# Editing a nanobody against the ribosomal silencing factor RsfS

The target was the ribosomal silencing factor RsfS from Gammaproteobacteria: MMINEVKDKLMEALDEVKAINPVAFDVEGLVSYADWVVIASATSNPHLKAMVRKSEEAMLKAGIKPIGIEGNNGSSEWILIDFGDIVLHLFTEEKRDFYNLEKLFVRAD

The starting nanobody, numbered sequentially along its chain, was: QVQLAETGGGLVQPGGARTLSCAASESISIFILMGWYRQAPGKPRELVAEILGSRLTSYGDSLKGRFTISRDNAANTVNLQMNNLAPEDTALYYCNAYEGRRGGYVDYWGQGTQVTVSS

The two are predicted to dock like this:
């Protein structure tokens, strides 16, 4: 399965679990660690956990296991899942706005 | 008020190694992205390395393999290990930290530390 097709499957999974505003950034050549960065928001901590499980299940069906998972500050308000060529950031809405990480992945005009 | 302080610069022989360290006046955990840049005389400032979270690293062209960035949460520092240094690596090296804000962001910069590789 091509990496763009895998990314689309992840986006479908996030939509199925009702992730808020999932977006995918083509970062090939922009960063050294991935081809795609996906960012989505959760409405609550339980929703965040459900999004993690759904994402892992979808990626496993594509034969991809996480290389690593990390949360920031132990609160589970930001979770980073490293799938290799795809990196997933899951935030509560407040922390998504606070970190404003999306600005880093917009290509220069 | 966030302050960044670089240490570890100095004179080094070609082929040598050096570790630069960046200490922050605040916990580095508030900075999702930190990095190192360098500027040689008459050249624009360029990315050397950056680290997002604790594991996602990116490097400037041709620097991967020679340079390694890492976070040290216990020491509250971001470190740059430089190996096999050459005269073209001579530059002022700056630490940078990104702080997100609603509708924007702020970059913090240190004063820089000089690395000079003898020819």
């Amino acid at each position: 399965m091509m990496i763009n097709e895998v990314k689309d499957k992840l986006m479908e999974a996030l939509d199925e679990v009702k992730a808020i505003n999932p977006v995918a950034f083509d970062v090939e050549g922009l960063v050294s660690y991935a081809d795609w960065v996906v960012i989505a928001s959760a409405t609550s901590n339980p929703h965040l956990k459900a999004m993690v499980r759904k994402s892992e299940e979808a990626m496993l069906k594509a034969g991809i296991k996480p290389i690593g998972i990390e949360g920031n500050n132990g609160s589970s308000e930001w979770i980073l899942i490293d799938f290799g060529d795809i990196v997933l950031h899951l935030f509560t809405e407040e922390k998504r706005d606070f970190y404003n990480l999306e600005k880093l992945f917009v290509r220069a005009d | 008020q966030v302050q960044l302080a670089e240490t570890g610069g100095g004179l080094v022989q070609p082929g040598g190694a050096r570790t630069l360290s960046c200490a922050a006046s605040e916990s580095i955990s508030i900075f999702i992205l930190m990095g190192w840049y360098r500027q040689a005389p008459g050249k624009p400032r360029e990315l050397v390395a950056e680290i997002l979270g604790s594991r996602l690293t990116s490097y400037g062209d041709s620097l991967k393999g020679r340079f390694t960035i890492s976070r040290d949460n216990a020491a509250n520092t971001v470190n740059l290990q430089m190996n096999n240094l050459a005269p073209e690596d001579t530059a002022l090296y700056y630490c940078n930290a990104y702080e997100g804000r609603r509708g924007g962001y702020v970059d913090y910069w240190g004063q820089g530390t000089q690395v000079t590789v003898s020819s």

All structures and effects on binding described here came from computation, not from measurement.

## 1. L56W and R102H

Combining L56W in CDR2 with R102H in CDR3 gave a large predicted loss. The nanobody's Leu56 had nestled among target Tyr33, Leu80, Asp82 and Val87, whereas its Arg102 only grazed target Asp97. The mutant could not be placed reliably on RsfS. Tryptophan may have been too bulky for the leucine's site, though the edits were not tested separately.

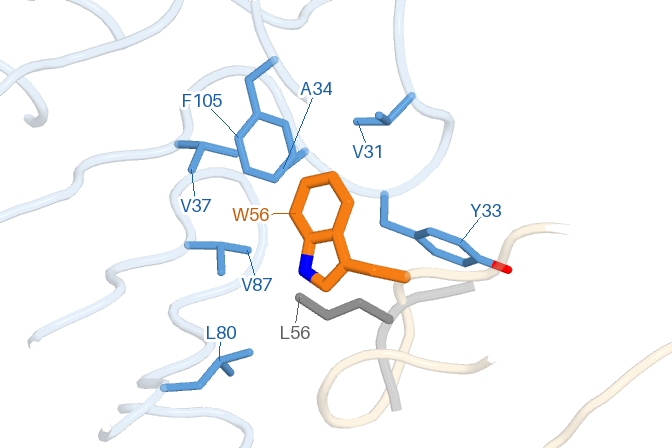
L56W near target Tyr33, Leu80 and Val87, with the old side chain in gray, the new one in orange and target residues in blue. Only one of the repeated predictions is pictured each time, with dashes for its possible hydrogen bonds; the discussion ignores those that don't recur across predictions.

## 2. S54L and R101Y

With S54L in CDR2 and R101Y in CDR3, predicted affinity was essentially unchanged, and neither edit was kept. Leucine preserved the backbone hydrogen bond from position 54 to target Glu70 and replaced the serine's side-chain bond with packing, perhaps an even trade. Tyrosine, like the arginine before it, only brushed target Asp97, Phe98 and Asn100.

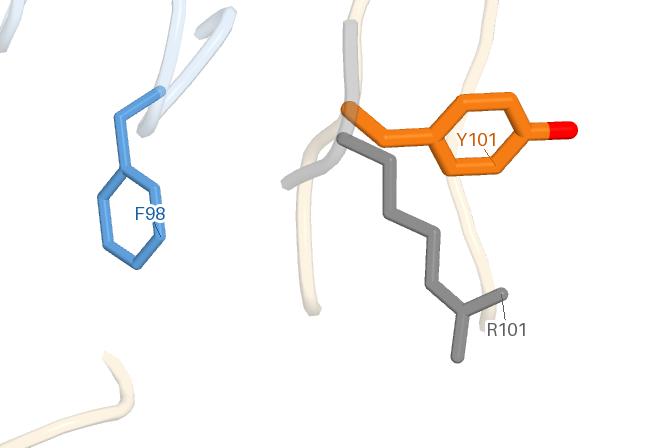
R101Y beside target Phe98.

## 3. L52D and G104Y

The mutant carrying L52D in CDR2 and G104Y in CDR3 was a poorer predicted binder. Nanobody Leu52 had rested against target Trp78 and His89, and the Gly104 backbone had hydrogen-bonded to target Asn100. No dependable model of the new contacts emerged. Burying a carboxylate against an aromatic surface was a plausible cost, as was losing glycine's flexibility.

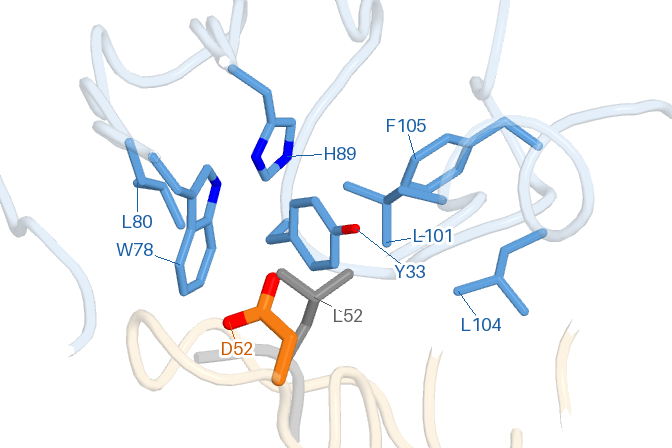
L52D laid onto the earlier design's pose, near target Trp78, Leu80 and His89.

## 4. S54E and L56M

Predicted affinity fell sharply with the CDR2 edits S54E and L56M. Ser54 had hydrogen-bonded to target Glu70, so a glutamate there probably brought like charges together. Methionine stayed hydrophobic but may have fitted the site around target Leu80 and Val87 less snugly than leucine. The mutant had no trustworthy binding arrangement in which to check either idea.

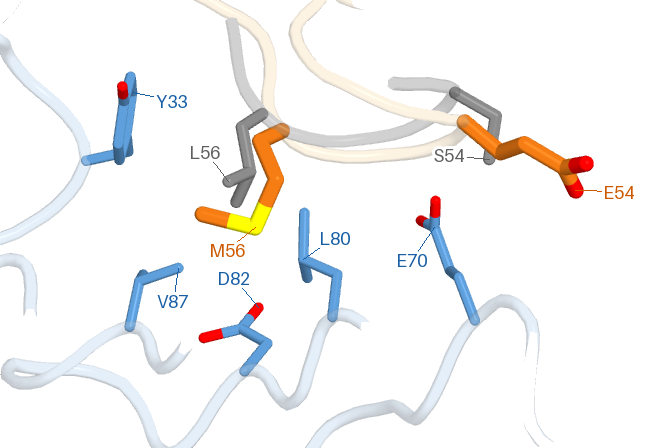
L56M and S54E with target Tyr33, Glu70, Leu80, Asp82 and Val87.

## 5. Y59L and G100A

Y59L in CDR2, paired with G100A in CDR3, came out far behind in the prediction. The nanobody's Tyr59 had made a backbone hydrogen bond to target Ser32, and its Gly100 had lightly touched target Phe98, Tyr99 and Asn100. The mutant's placement was uncertain. Since leucine could offer the same backbone bond and alanine added only a methyl group, the old contacts did not explain so large a loss.

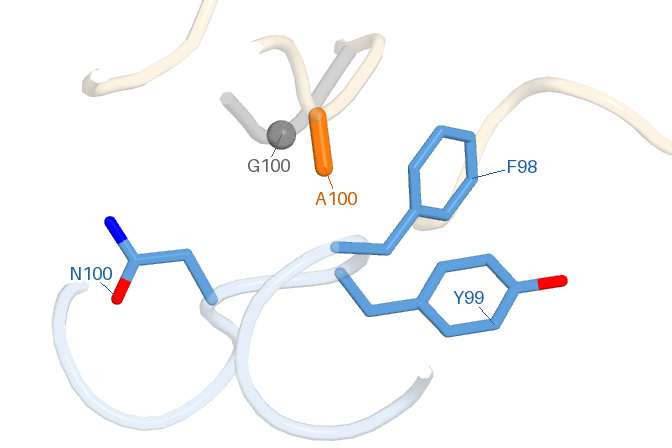
G100A superimposed on the earlier design's pose, beside target Phe98, Tyr99 and Asn100.

## 6. R102D and G104S

The CDR3 edits R102D and G104S left the prediction about level, so the starting nanobody remained the best design so far. The new aspartate sat near the like charge of target Asp97, and the serine lost the backbone hydrogen bond that glycine had made to target Asn100. Both changes looked unfavorable, so their lack of effect suggested that this stretch of the loop contributed little.

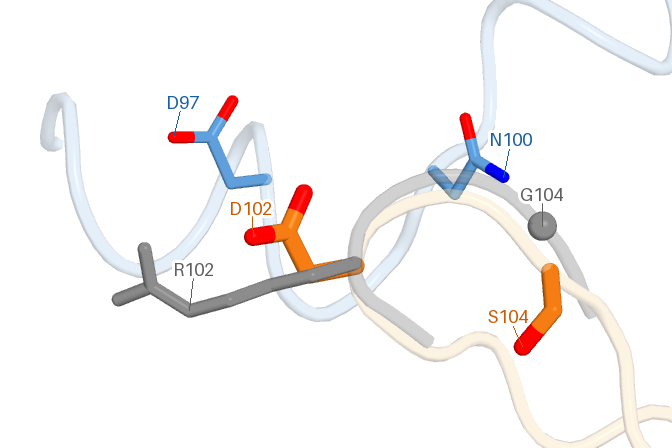
R102D and G104S near target Asp97 and Asn100.

## 7. L33T and G100I

A large predicted loss followed L33T in CDR1 and G100I in CDR3. Nanobody Leu33 had leaned on Leu104 in a target helix, and threonine offered less hydrophobic surface for that job. Isoleucine meanwhile put a branched side chain where glycine had none, possibly crowding the target or straining the loop. No convincing complex was found to distinguish these explanations.

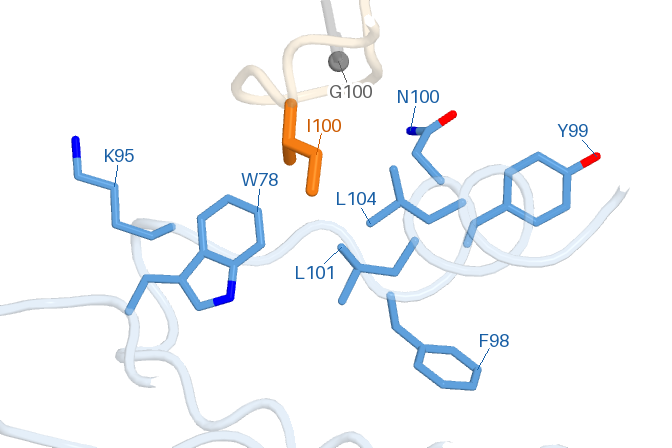
G100I among target Phe98, Tyr99, Asn100 and Leu101.

## 8. L56I and Y98N

Introducing L56I in CDR2 and Y98N in CDR3 made a much poorer predicted binder. The nanobody's Tyr98 had hydrogen-bonded to the backbone of target Asn100 while lying against target Leu104. Asparagine was probably too short to do both. Isoleucine kept leucine's size at position 56 but moved its branch point, which might also have mattered. The new contacts could not be modelled reliably.

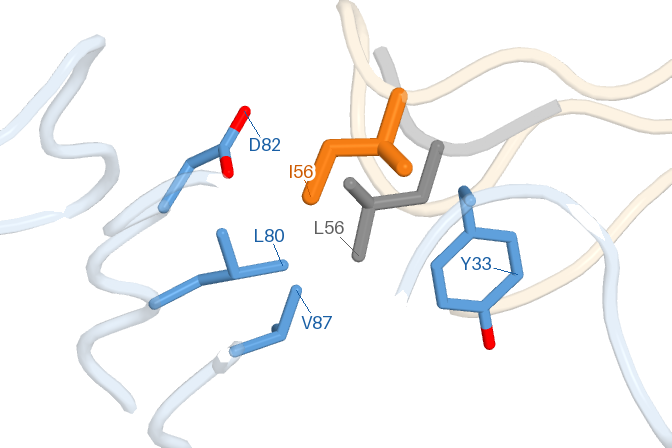
L56I with target Tyr33, Leu80, Asp82 and Val87.

## 9. R55Y and L56I

When the neighboring CDR2 edits R55Y and L56I were combined, predicted affinity fell steeply. Arg55 had lain against target Glu70 and formed a salt bridge with target Asp82, which tyrosine could not reproduce. The mutant found no well-defined position on the target. L56I had now featured in large losses with different partners, hinting that leucine's exact shape mattered, without proving it.

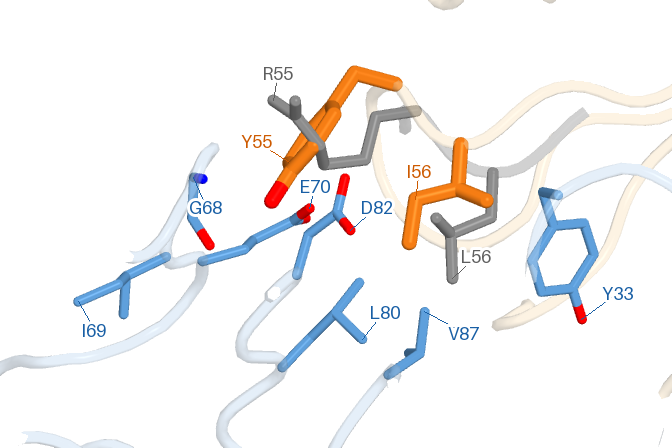
R55Y and L56I near target Tyr33, Glu70, Leu80 and Asp82.

## 10. L56F and S58P

The CDR2 mutant with L56F and S58P came out far behind in the prediction. Ser58 had touched target Ser32 and hydrogen-bonded to its backbone. Proline removed the hydroxyl and restricted the nanobody's backbone, while phenylalanine brought a wide, rigid ring to the leucine's site beside target Tyr33. Either could have disturbed CDR2, and the binding geometry was left unresolved.

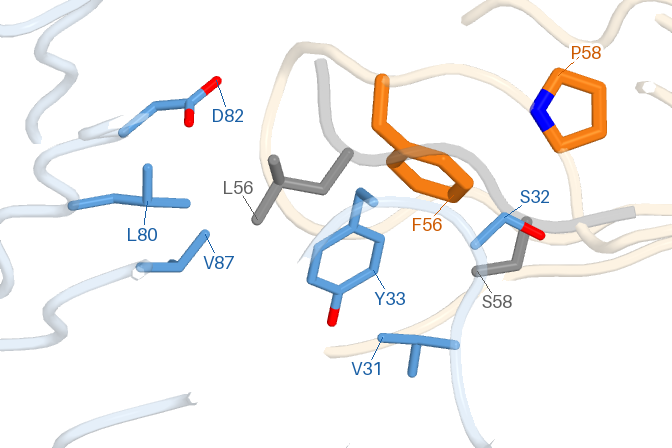
L56F and S58P laid onto the earlier design's pose, with target Ser32, Tyr33, Leu80 and Val87.

## 11. R55F and R101G

Combining R55F in CDR2 with R101G in CDR3 gave a large predicted gain, and this mutant became the best design so far. Phe55 gave up the salt bridge to target Asp82 and instead lay across target Gly68, Leu80 and Asp82, suggesting that this strand surface suited a flat, nonpolar ring. Gly101 only skimmed target Asp97 and Phe98.

Elsewhere, nanobody Ile32 gained contact with target Phe91, and Gly104 lost its backbone bond to target Asn100. The glycine edit may have let CDR3 settle differently, so the gain could not be assigned to phenylalanine alone.

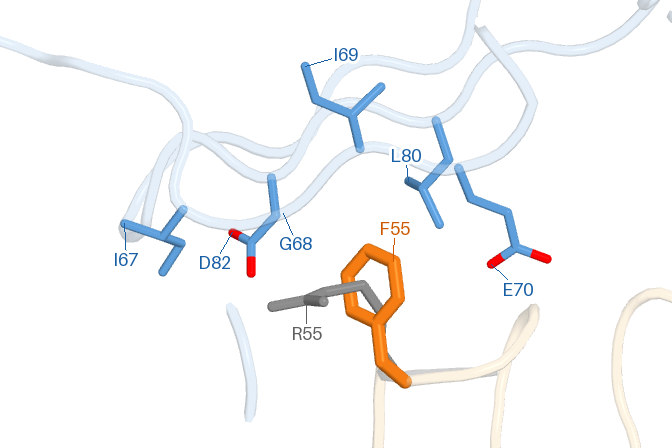
R55F beside target Gly68, Glu70, Leu80 and Asp82.

## 12. I32V and G100A

Adding I32V in CDR1 and G100A in CDR3 to the new best design produced a poorer predicted binder. Ile32 had reached target Trp78, Phe91, Tyr99 and Leu101, but the shorter valine retained only Trp78 and Leu101. Ala100 pressed against target Tyr99, and Phe55 picked up target Glu70. However, nanobody Leu52 lost target His89, and Tyr98 lost its bond to the backbone of target Asn100. The added packing apparently did not repay those losses.

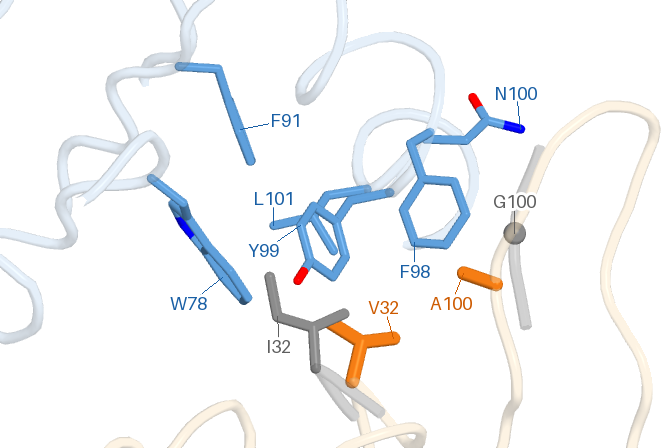
I32V and G100A with target Trp78, Phe91, Tyr99 and Leu101.

## 13. L33W and G100W

Predicted affinity fell a long way with L33W in CDR1 and G100W in CDR3. In the best design so far, Leu33 made only glancing contact with target Leu104, as did Gly100 with target Phe98 and Tyr99. The mutant could not be positioned with confidence. Light contact need not mean spare room, and the tryptophans may simply not have fitted.

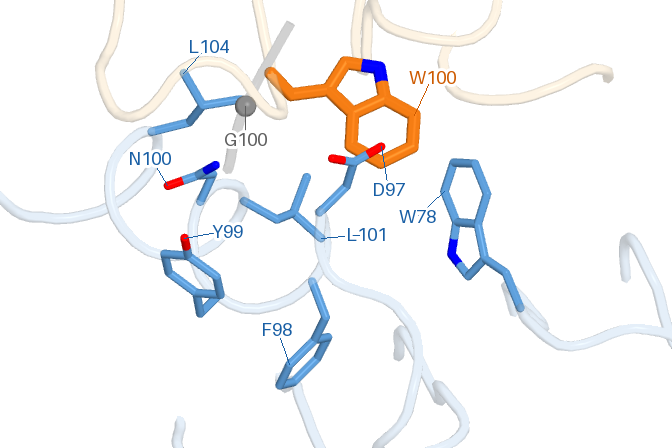
G100W near target Phe98, Tyr99, Asn100 and Leu101.

## 14. E50L and S58K

The CDR2 pair E50L and S58K brought a large predicted loss. By this stage, Ser58 sat against target Val31 and Tyr33 and hydrogen-bonded to target Ser32, close quarters for a long, charged lysine. Nanobody Glu50 had no consistent contact with RsfS, although it might have supported the binding surface indirectly. No credible complex emerged to show which edit mattered.

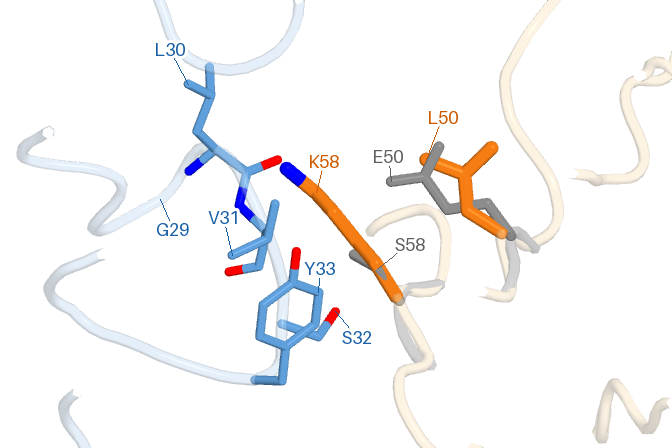
S58K and E50L overlaid on the earlier design's pose, near target Val31, Ser32 and Tyr33.

## 15. G100Y and G101L

With G100Y and G101L in CDR3, the nanobody was a far poorer predicted binder. The glycines had made only faint contact along target Asp97, Phe98 and Tyr99, and the mutant's contacts remained uncertain. Position 101 had already accommodated arginine and tyrosine, so bulk at position 100 seemed the likelier problem, though losing Gly101 could also have undone part of the earlier gain.

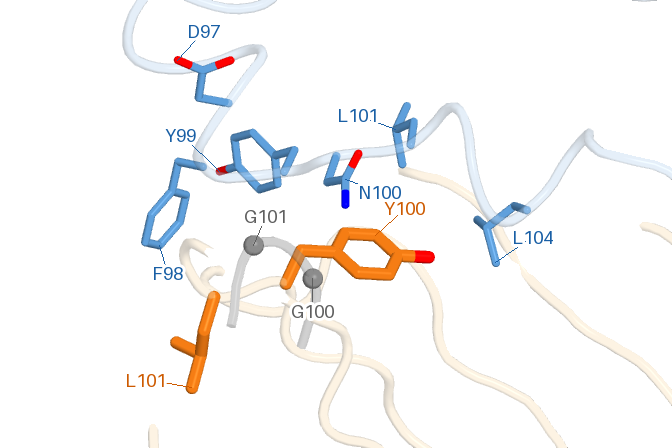
G100Y and G101L beside target Asp97, Phe98, Tyr99 and Asn100.

## 16. S54T and Y105E

Predicted affinity rose with S54T in CDR2 and Y105E in CDR3, and both edits were carried forward. Threonine preserved serine's backbone and side-chain hydrogen bonds to target Glu70 and added packing against it, presumably through its extra methyl group. Nanobody position 105 had no persistent target contact before or after. The contacts therefore pointed toward Thr54, but an indirect contribution from Glu105 remained possible.

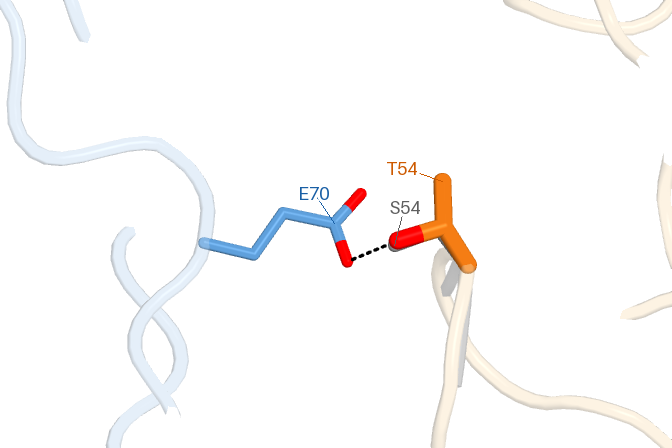
S54T next to target Glu70.

## 17. S58G and E99Q

The mutant with S58G in CDR2 and E99Q in CDR3 came out ahead in the prediction and became the best design so far. Gly58 surrendered serine's hydrogen bonds to target Ser32 and kept only a light touch on that loop. Gln99 settled against target Phe98, which glutamate had merely grazed. Nanobody Phe55 gained target Glu70, while contact with target Leu101 passed from nanobody Leu52 to Tyr98.

Removing a negative charge may have eased the approach to a target helix bearing Asp97 and Phe98. Whether glycine helped or was merely tolerated was unclear.

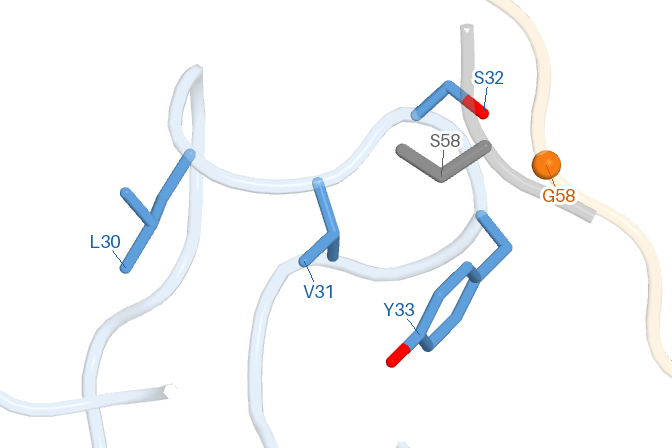
S58G beside target Val31, Ser32 and Tyr33.

## 18. I32L and G100R

Pairing I32L in CDR1 with G100R in CDR3 led to a large predicted loss. Leucine met target Trp78, Phe91, Tyr99 and Leu101 just as isoleucine had, and arginine only brushed target Phe98, Tyr99 and Asn100. Nanobody Tyr98 lost a hydrogen bond to the backbone of target Tyr99, perhaps because CDR3 shifted. These modest changes did not fully explain the size of the drop.

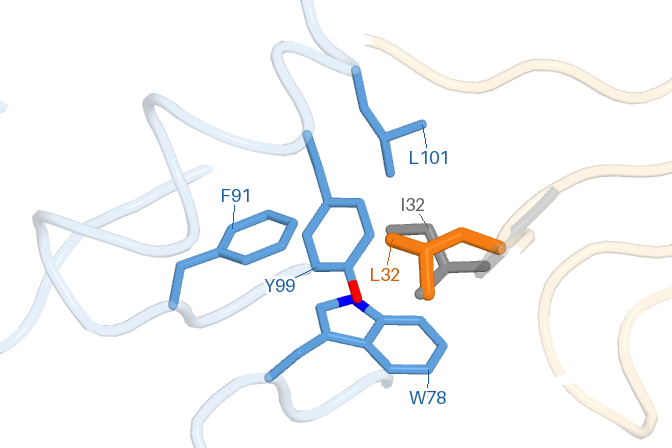
I32L among target Trp78, Phe91, Tyr99 and Leu101.

## The final design and what RsfS favored

Mutant 17 was the best overall and a far better predicted binder than the start. It carried S54T, R55F, S58G, E99Q, R101G and Y105E: QVQLAETGGGLVQPGGARTLSCAASESISIFILMGWYRQAPGKPRELVAEILGTFLTGYGDSLKGRFTISRDNAANTVNLQMNNLAPEDTALYYCNAYQGGRGGEVDYWGQGTQVTVSS

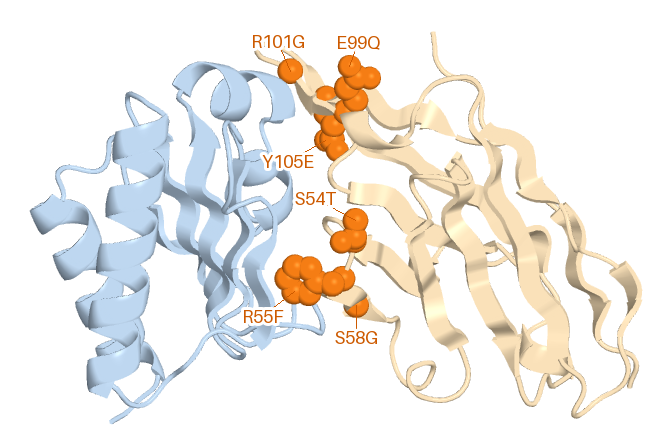
The whole final complex, with RsfS in pale blue, the nanobody in pale orange and the side chains that differ from the start as orange spheres.

The predictions favored closely fitting hydrophobic side chains over the target's strands and neighboring residues. In the confidently modelled final complex, nanobody Ile32 met target Trp78, Phe91, Tyr99 and Leu101, while Leu52 met target Leu80 and His89. Phe55 spread from target Gly68 and Glu70 to Leu80 and Asp82, and Leu56 occupied the site by target Tyr33 and Val87. Alongside these, a small hydroxyl-bearing residue at position 54 suited target Glu70, and the backbones of nanobody Ile30 and Tyr59 bonded to target Tyr99 and Ser32, respectively.

In CDR3, the predictions favored tyrosine at 98, bonding to the backbone of target Tyr99 and Asn100 and resting on target Leu101 and Leu104, followed by neutral glutamine at 99 and glycines at 100 and 101. In that arrangement, Gly101 made a backbone hydrogen bond with target Phe98, and Arg102 formed a salt bridge with target Asp97.

Because every edit had a partner, advice on single positions remained an inference. The predictions disfavored mutants that replaced the nanobody's Leu56 or Gly100, reshaped Ile32 or Leu33, shortened Tyr98, put an acid at 52 or 54, or put proline or lysine at 58. They favored preserving the hydrophobic core and a glycine-rich CDR3 while adding packing around them.